A protein surface rich in arginine and lysine poses a double problem for an antibody. The charged tips of these side chains need polar partners to replace the water they give up, while their long stems favor nonpolar company. The site considered here, on a toxin from Bacteroidota (possibly a single domain of it), mixes such residues with hydrophobic patches across helices, strands and loops.

The target sequence is: MTKEEVELFLQEFRAKISANIGGVGIIIKRERTANLQTMLDLELTNVTVREHLKNLSYKDYYKGPAKDSNGGADLWEFGKKIKNKEIYIKITLGSFGKPVICISFHYPVRPIKYPLK

The starting antibody Fv is: VH: QVQLVETGGGLVQPGGSLRLSCEASEIIIEDYDMTWVRQAPGKGLEWVSLIDSNGTISLSDSLKGRFTVSRDNSKNTMNLEMNSLRAGDTAVYYCARDGLISDYALDVWGQGTTVTVSS VL: AIQLTQSPSSLSASVGDRVTITCQATHDIISPANWYQQKPGKAPKLLIYDTNNLQTGVPSRFSGSGFGTTFTFTISSLQPEDIATYFCHQPGYNGTIFGPGTKVEIK

The two are predicted to dock like this:
């Protein structure tokens, strides 16, 4: 992936969030235990997580796009330091007319690499 | 349907070598982290190795120096090279896919290939 | 290095019984627990991912829960086809780790 390709994805991602697609713009999968634990540990809310996600840059890029085996939108992986902790982030644009989805927002289970840094 | 098929198992003498292959269908193996797991007769599951989508390899500490994992993207296969084999390496060897939605739960497994190390 | 234990190591129960298996980590790595079923002679099959999510096609009698270092797996009403060994699993930083398994049998 090039810087330009990652930036195009991030532009679309931010646009869907800001337009409140599906009424909320973004769904954060808080039912995932690691996501909830990380948000509690760092004292983050849906609002503050949303702002961190909108501020992703191409330098935060890790991997993707990868096909969702269930036929959903492609999966994109990033890493970002938040309150001095490295956070693994997995996001997707979701279906047309529905919010973007943050599937993962937690401490890394595996090492994150930043090929565009 | 996503399928993983292991081949290359067999009977080998101690000190011998084998190469196992895991061929994937309906997915591009390069897009996923992929894992080898083994199971000795009557025993539990033991992690062997991982190759991530970037090609970075992790091996169980006890197997470093004897085993190597690789990926051949042109054949859509992951391979396990096993050298200096011992009786304790006797097991069924499974390849598995680390799921993306599930944050690395092993969501697809092959049926396994049996390695028997005996004199 | 993190290790997982499971209790009990085996159990025998009647059809219709509630079965609970506990997985314990030696320390908290802030990682979900996954659960696999393995029937004799077969590959493991993913049942529960991310601590409490049912994999597609898995019956609703299976469930999981947990937080920190303790995770539980429950079969709400044991069926004859549930005879298997059940493994817990946590993805690790430089690899992955499995519990030793729990063998479930019918009385």
């Amino acid at each position: 992936m090039t810087k330009e390709e990652v930036e195009l994805f991030l532009q679309e991602f931010r646009a869907k969030i800001s337009a409140n697609i599906g009424g909320v713009g973004i769904i954060i999968k808080r039912e995932r235990t690691a996501n909830l634990q990380t948000m509690l540990d760092l004292e983050l809310t849906n609002v503050t997580v949303r702002e961190h996600l909108k501020n992703l840059s191409y330098k935060d890029y890790y991997k993707g796009p990868a096909k969702d085996s269930n036929g959903g939108a492609d999966l994109w992986e990033f890493g970002k330091k938040i309150k001095n902790k490295e956070i693994y982030i997995k996001i997707t644009l979701g279906s047309f007319g529905k919010p973007v989805i943050c599937i993962s927002f937690h401490y890394p289970v595996r090492p994150i690499k930043y090929p565009l840094k | 349907q996503v399928q993983l098929v292991e081949t290359g198992g067999g009977l080998v003498q101690p000190g011998g070598s084998l190469r196992l292959s895991c061929e994937a269908s309906e997915i591009i193996i390069e897009d996923y982290d992929m894992t080898w797991v083994r199971q000795a007769p009557g025993k539990g599951l033991e992690w062997v190795s991982l190759i991530d989508s970037n090609g970075t390899i992790s091996l169980s500490d006890s197997l470093k120096g004897r085993f190597t994992v690789s990926r051949d993207n042109s054949k859509n296969t992951m391979n396990l090279e096993m050298n200096s084999l011992r009786a304790g390496d006797t097991a069924v060897y499974y390849c598995a896919r680390d799921g993306l939605i599930s944050d690395y739960a092993l969501d697809v497994w092959g049926q396994g290939t049996t390695v028997t190390v005996s004199s | 290095a993190i290790q997982l234990t499971q209790s009990p190591s085996s159990l025998s129960a009647s059809v219709g019984d509630r079965v609970t298996i506990t997985c314990q980590a030696t320390h908290d790595i802030i990682s979900p627990a996954n659960w696999y079923q393995q029937k004799p002679g077969k590959a493991p099959k993913l049942l529960i991912y991310d601590t409490n999510n049912l994999q597609t096609g898995v019956p609703s009698r299976f469930s999981g829960s947990g937080f920190g270092t303790t995770f539980t797996f429950t079969i709400s009403s044991l069926q004859p086809e549930d005879i298997a060994t059940y493994f817990c699993h946590q993805p690790g930083y430089n690899g992955t780790i499995f519990g030793p398994g729990t063998k479930v049998e019918i009385k």

Every structure and every change in binding described here comes from computation, and none from measurement. Numbering runs sequentially along each chain rather than by an antibody scheme. Antibody residues are marked heavy or light, and all others belong to the target.

At the outset, heavy D33 and D98 form salt bridges with the target's R110, while heavy L50, heavy Y104 and light Y93 lie against it. Heavy D103 pairs with R32 and K90, and light D50 with R32. Each candidate is built on the best design so far, the incumbent, and judged against it.

The first candidate combines heavy D98F with light D50E, and the predicted effect is negative. In CDR-L2, glutamate keeps the salt bridge that aspartate makes with R32. In CDR-H3, phenylalanine gives up the bridge to R110 and only grazes that arginine. The lost charge pair is the likelier cause, although the substitutions are not tested separately.

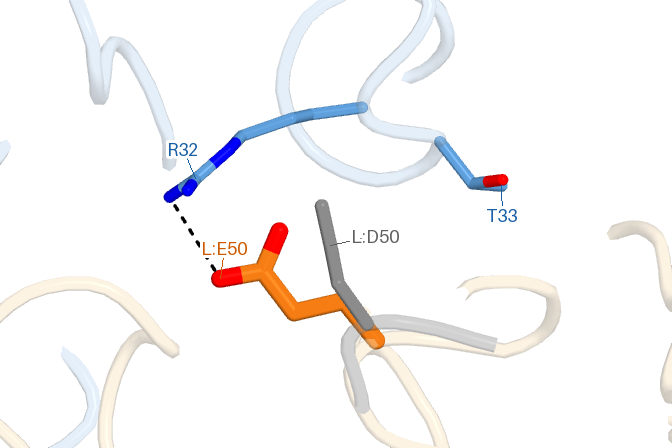
Light D50E is shown with target R32 and T33, the old side chain in gray, the new one in orange and target residues in blue. The close-ups each come from a single predicted structure, whose polar contacts are dashed; the discussion ignores those that don't recur across predictions.

Light I30V, D50G and N52K together have a strongly negative predicted effect. No reliable bound arrangement emerges, so the new contacts are unknown. Beforehand, light I30 in CDR-L1 rests on Q37 and Y107, light D50 pairs with R32, and light N52 skims E31. Trimming a nonpolar side chain, removing an acid and adding positive charge near an arginine could each contribute.

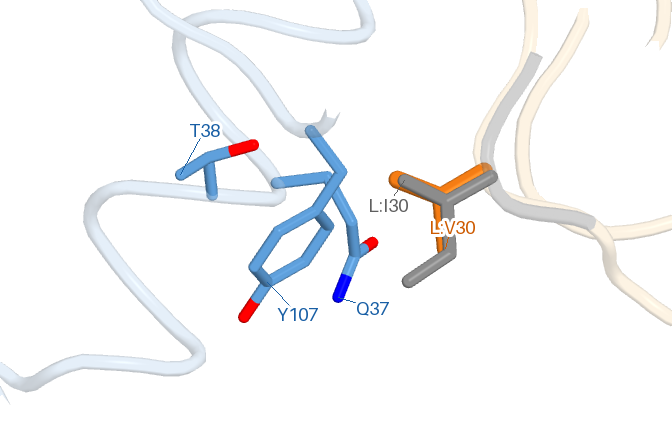
Light I30V is shown with target Q37, T38 and Y107.

For heavy L100N, in CDR-H3, the predicted effect is positive. Asparagine retains leucine's contact with L75 and its backbone hydrogen bond to K90, and adds hydrogen bonds to the backbone of K67 and S69. The neighboring heavy S102 also gains a backbone hydrogen bond to K90. A small amide apparently satisfies polar groups in this target loop that leucine cannot. This candidate becomes the incumbent.

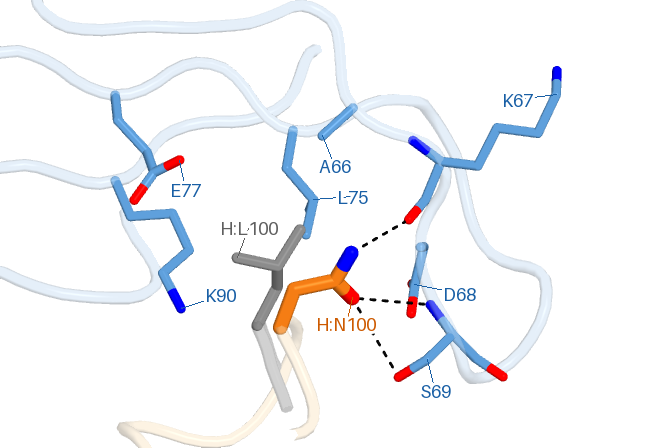
Heavy L100N is shown with target A66, K67, D68, S69, L75, E77 and K90.

Heavy Y104W paired with light Y93W gives a positive predicted effect. The heavy-chain tryptophan keeps V109 and R110 and also reaches Y88. Its counterpart in CDR-L3 stays against R110 and P111, trading contact with P108 and V109 for a main-chain hydrogen bond to V109. Light G92 gains a backbone hydrogen bond to R110, while that between heavy S102 and K90 disappears. Broad rings plausibly suit this stretch of proline, valine and arginine, though neither can be credited alone. Both are carried forward.

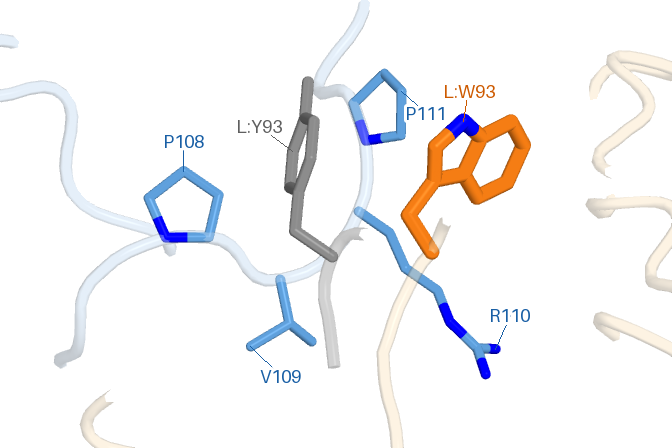
Light Y93W is shown with target P108, V109, R110 and P111.

With heavy I101M and S102D, the predicted effect is strongly negative. Methionine preserves the backbone hydrogen bond to R32 and the contact with I103, but loses D68. The aspartate, like the serine before it, hardly meets R32 and forms no salt bridge. An unpaired charge may be costly here, but these modest contact changes do not explain so large a decline.

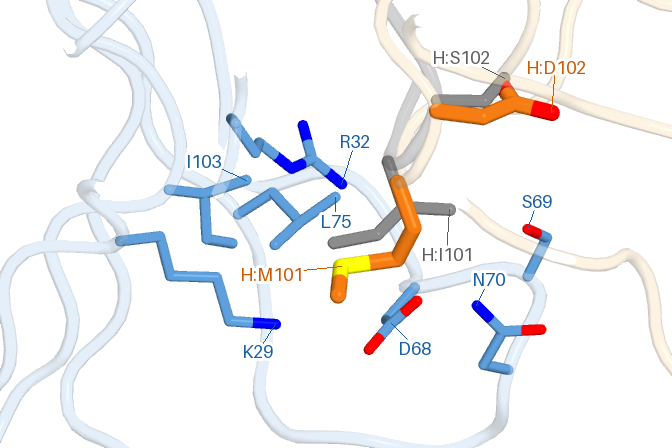
Heavy I101M and S102D are shown with target K29, R32, D68, S69, N70, L75 and I103.

Heavy N100H has a negative predicted effect. Histidine still hydrogen bonds to the K67 backbone and now touches A66, but it loses L75 and the hydrogen bonds to S69. Heavy I101 also leaves I103. Polarity alone seems insufficient, since the ring does not reproduce the fit of the smaller amide.

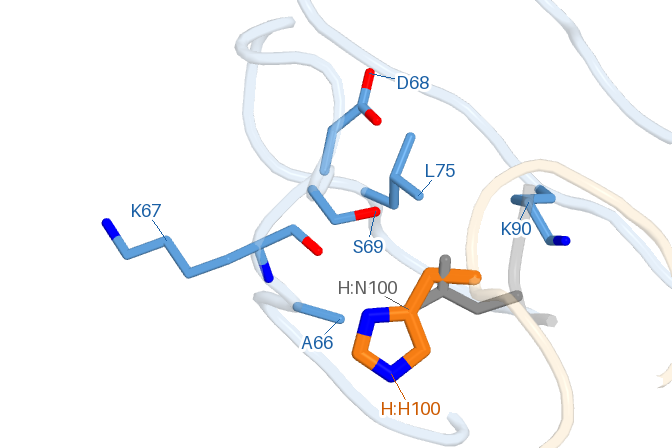
Heavy N100H is shown with target A66, K67, D68, S69, L75 and K90.

The next candidate carries heavy N100F, heavy W104Y and light G92Y, and its predicted effect is strongly negative. Phenylalanine lies against A66, L75 and E77 but cannot hydrogen bond to K67 or S69. The restored tyrosine at heavy 104 no longer reaches Y88, and light Y92 lacks the glycine's backbone bond to R110. The blame cannot be divided, though the change at heavy 100 fits the inferred preference for an amide.

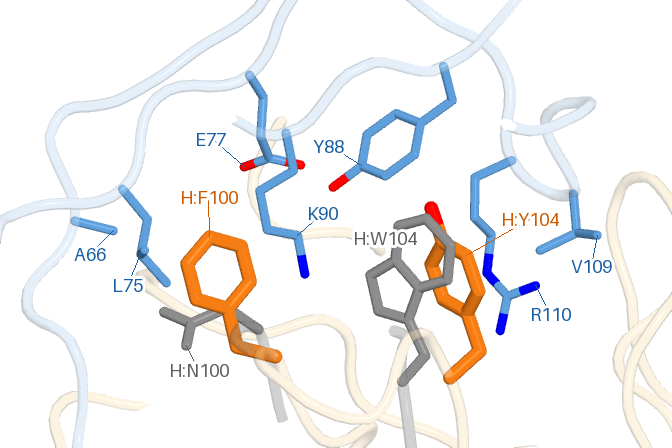
Heavy N100F and W104Y are shown with target A66, L75, E77, Y88, K90, V109 and R110.

Light D50E, N53S and G92I produce a strongly positive predicted effect. Their own contacts change little: light 50 still pairs with R32, light 53 still has no lasting partner, and light 92 keeps its backbone bond to R110. Elsewhere, heavy N54 meets Y62, light I30 meets A34, and the light G68 backbone bonds to Q37, while links to K63, K113 and V109 are lost. This suggests a small resettling of the whole Fv. All three substitutions enter the incumbent.

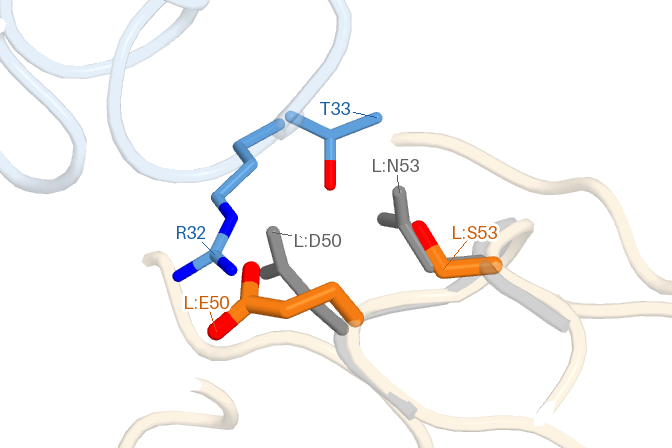
Light D50E and N53S are shown with target R32 and T33.

When light E50D is made alone, the predicted effect is negative. Both acids form the salt bridge with R32, but with aspartate the contacts of heavy N54 with Y62, heavy I101 with N70 and light G68 with Q37 vanish. Glutamate's extra methylene may let the pair form while the rest of the antibody sits more favorably. This reversal supports glutamate in the present setting and strengthens the suspicion that heavy D98F caused the earlier decline.

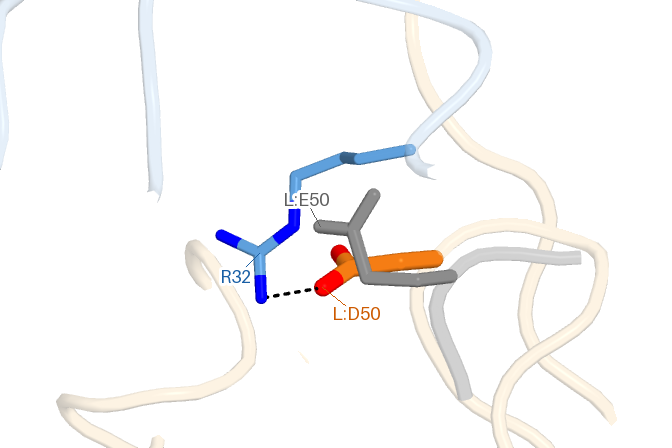
Light E50D is shown with target R32.

Light T56D is predicted to be essentially neutral. Either side chain merely brushes N70 from the edge of CDR-L2, where the added charge finds no partner. The incumbent stands.

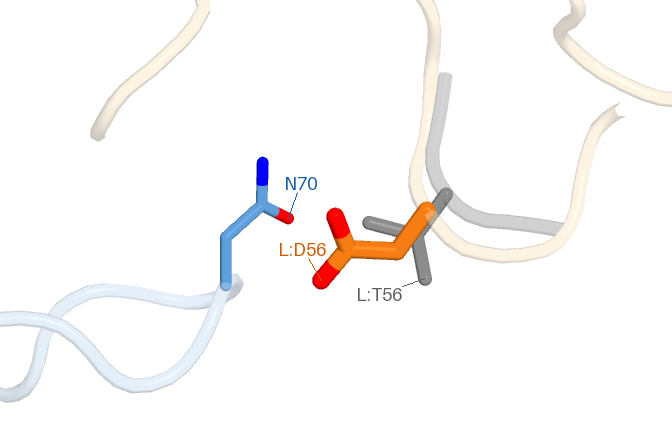
Light T56D is shown with target N70.

Heavy S53W with heavy I101W also leaves predicted binding about the same. In CDR-H2, tryptophan exchanges a hydrogen bond to K63 for one to Y62 and leans on both residues. Heavy W101 reaches K29 and keeps R32, N70 and I103, but gives up D68 and L75. Heavy N54 loses packing with Y62 and K113. Gains and losses appear to cancel, and neither substitution is kept.

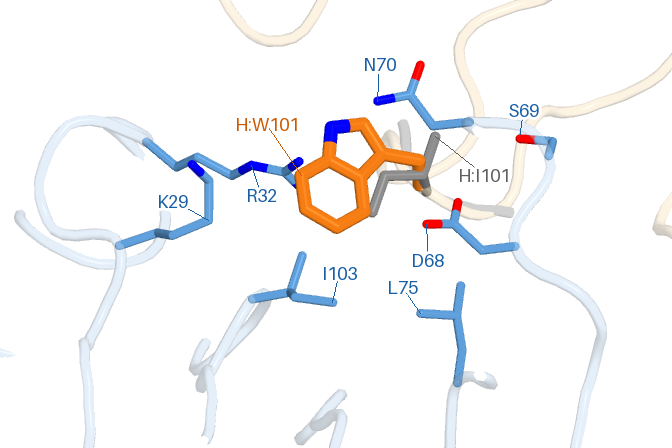
Heavy I101W is shown with target K29, R32, D68, S69, N70, L75 and I103.

For heavy L50P, heavy T56S and light T51V, the predicted effect is strongly negative. Heavy S56 gains a hydrogen bond to K113 and light V51 settles against T33, both previously faint contacts. Proline, however, largely withdraws the leucine's support from R110, and heavy S53 and N54 lose their hydrogen bonds to K63 and Y62. Proline may distort the base of CDR-H2, though its role is not isolated.

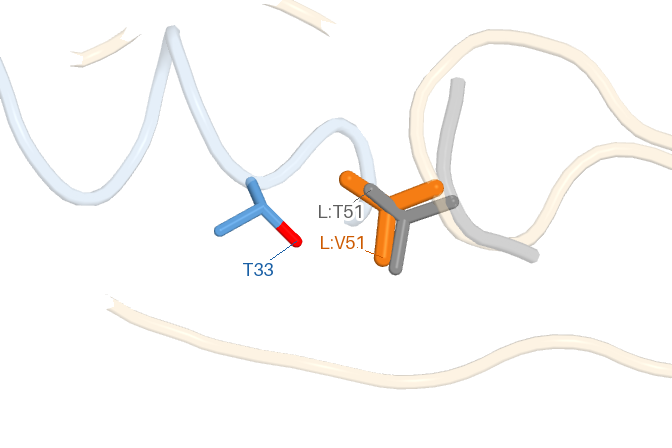
Light T51V is shown with target T33.

A negative predicted effect follows heavy D33N, in CDR-H1. The amide is nearly the size of the acid, yet the salt bridge to R110 disappears and no stable contact replaces it. Heavy N54 also parts from Y62. Charge, more than shape, appears to be what this position supplies.

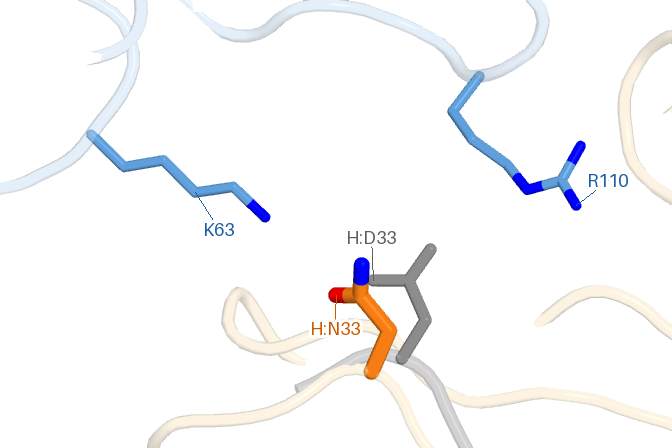
Heavy D33N is shown with target K63 and R110.

Light P91M has a strongly negative predicted effect. Proline scarcely contacts V109, and methionine adds only a glancing approach to R110. Heavy T56 gains a hydrogen bond to K113 as heavy I101 loses N70. These contacts do not account for the result; the proline may instead hold CDR-L3 in shape.

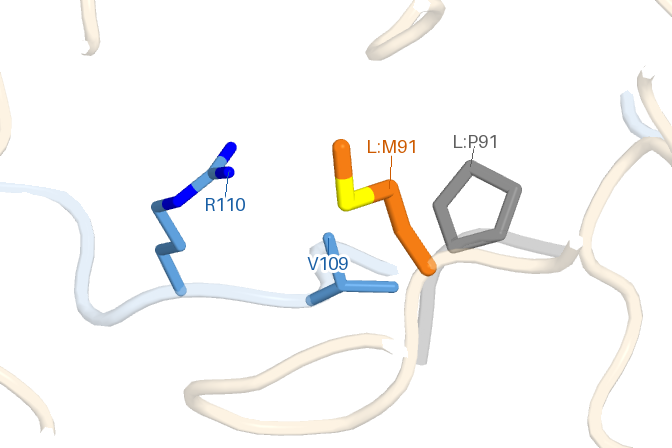
Light P91M is shown with target V109 and R110.

The best design overall carries heavy L100N and Y104W with light D50E, N53S, G92I and Y93W. Its modelled interface is confident, and its predicted binding is far better than that of the start.

Its sequence is: VH: QVQLVETGGGLVQPGGSLRLSCEASEIIIEDYDMTWVRQAPGKGLEWVSLIDSNGTISLSDSLKGRFTVSRDNSKNTMNLEMNSLRAGDTAVYYCARDGNISDWALDVWGQGTTVTVSS VL: AIQLTQSPSSLSASVGDRVTITCQATHDIISPANWYQQKPGKAPKLLIYETNSLQTGVPSRFSGSGFGTTFTFTISSLQPEDIATYFCHQPIWNGTIFGPGTKVEIK

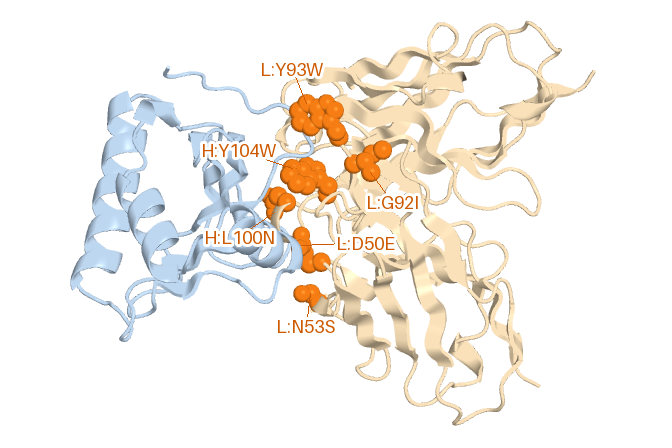
The final complex is shown with the target in pale blue, the antibody in pale orange and side chains that differ from the start as orange spheres.

The predictions favor a binder organized around two target arginines. R110 takes an acid at heavy 33, probably another at heavy 98, and nonpolar cover from heavy L50 and the tryptophans at heavy 104 and light 93. R32 takes heavy D103, which also pairs with K90, and glutamate in preference to aspartate at light 50. The loop from K67 to S69 favors a small amide at heavy 100, while light I30 and F67 cover the helix around Q37. Designs fare worse in these predictions when they neutralize the acids, put a ring at heavy 100 or replace light P91 with methionine. Proline at heavy 50 and aspartate at heavy 102 are also suspect, though each appears only alongside other substitutions.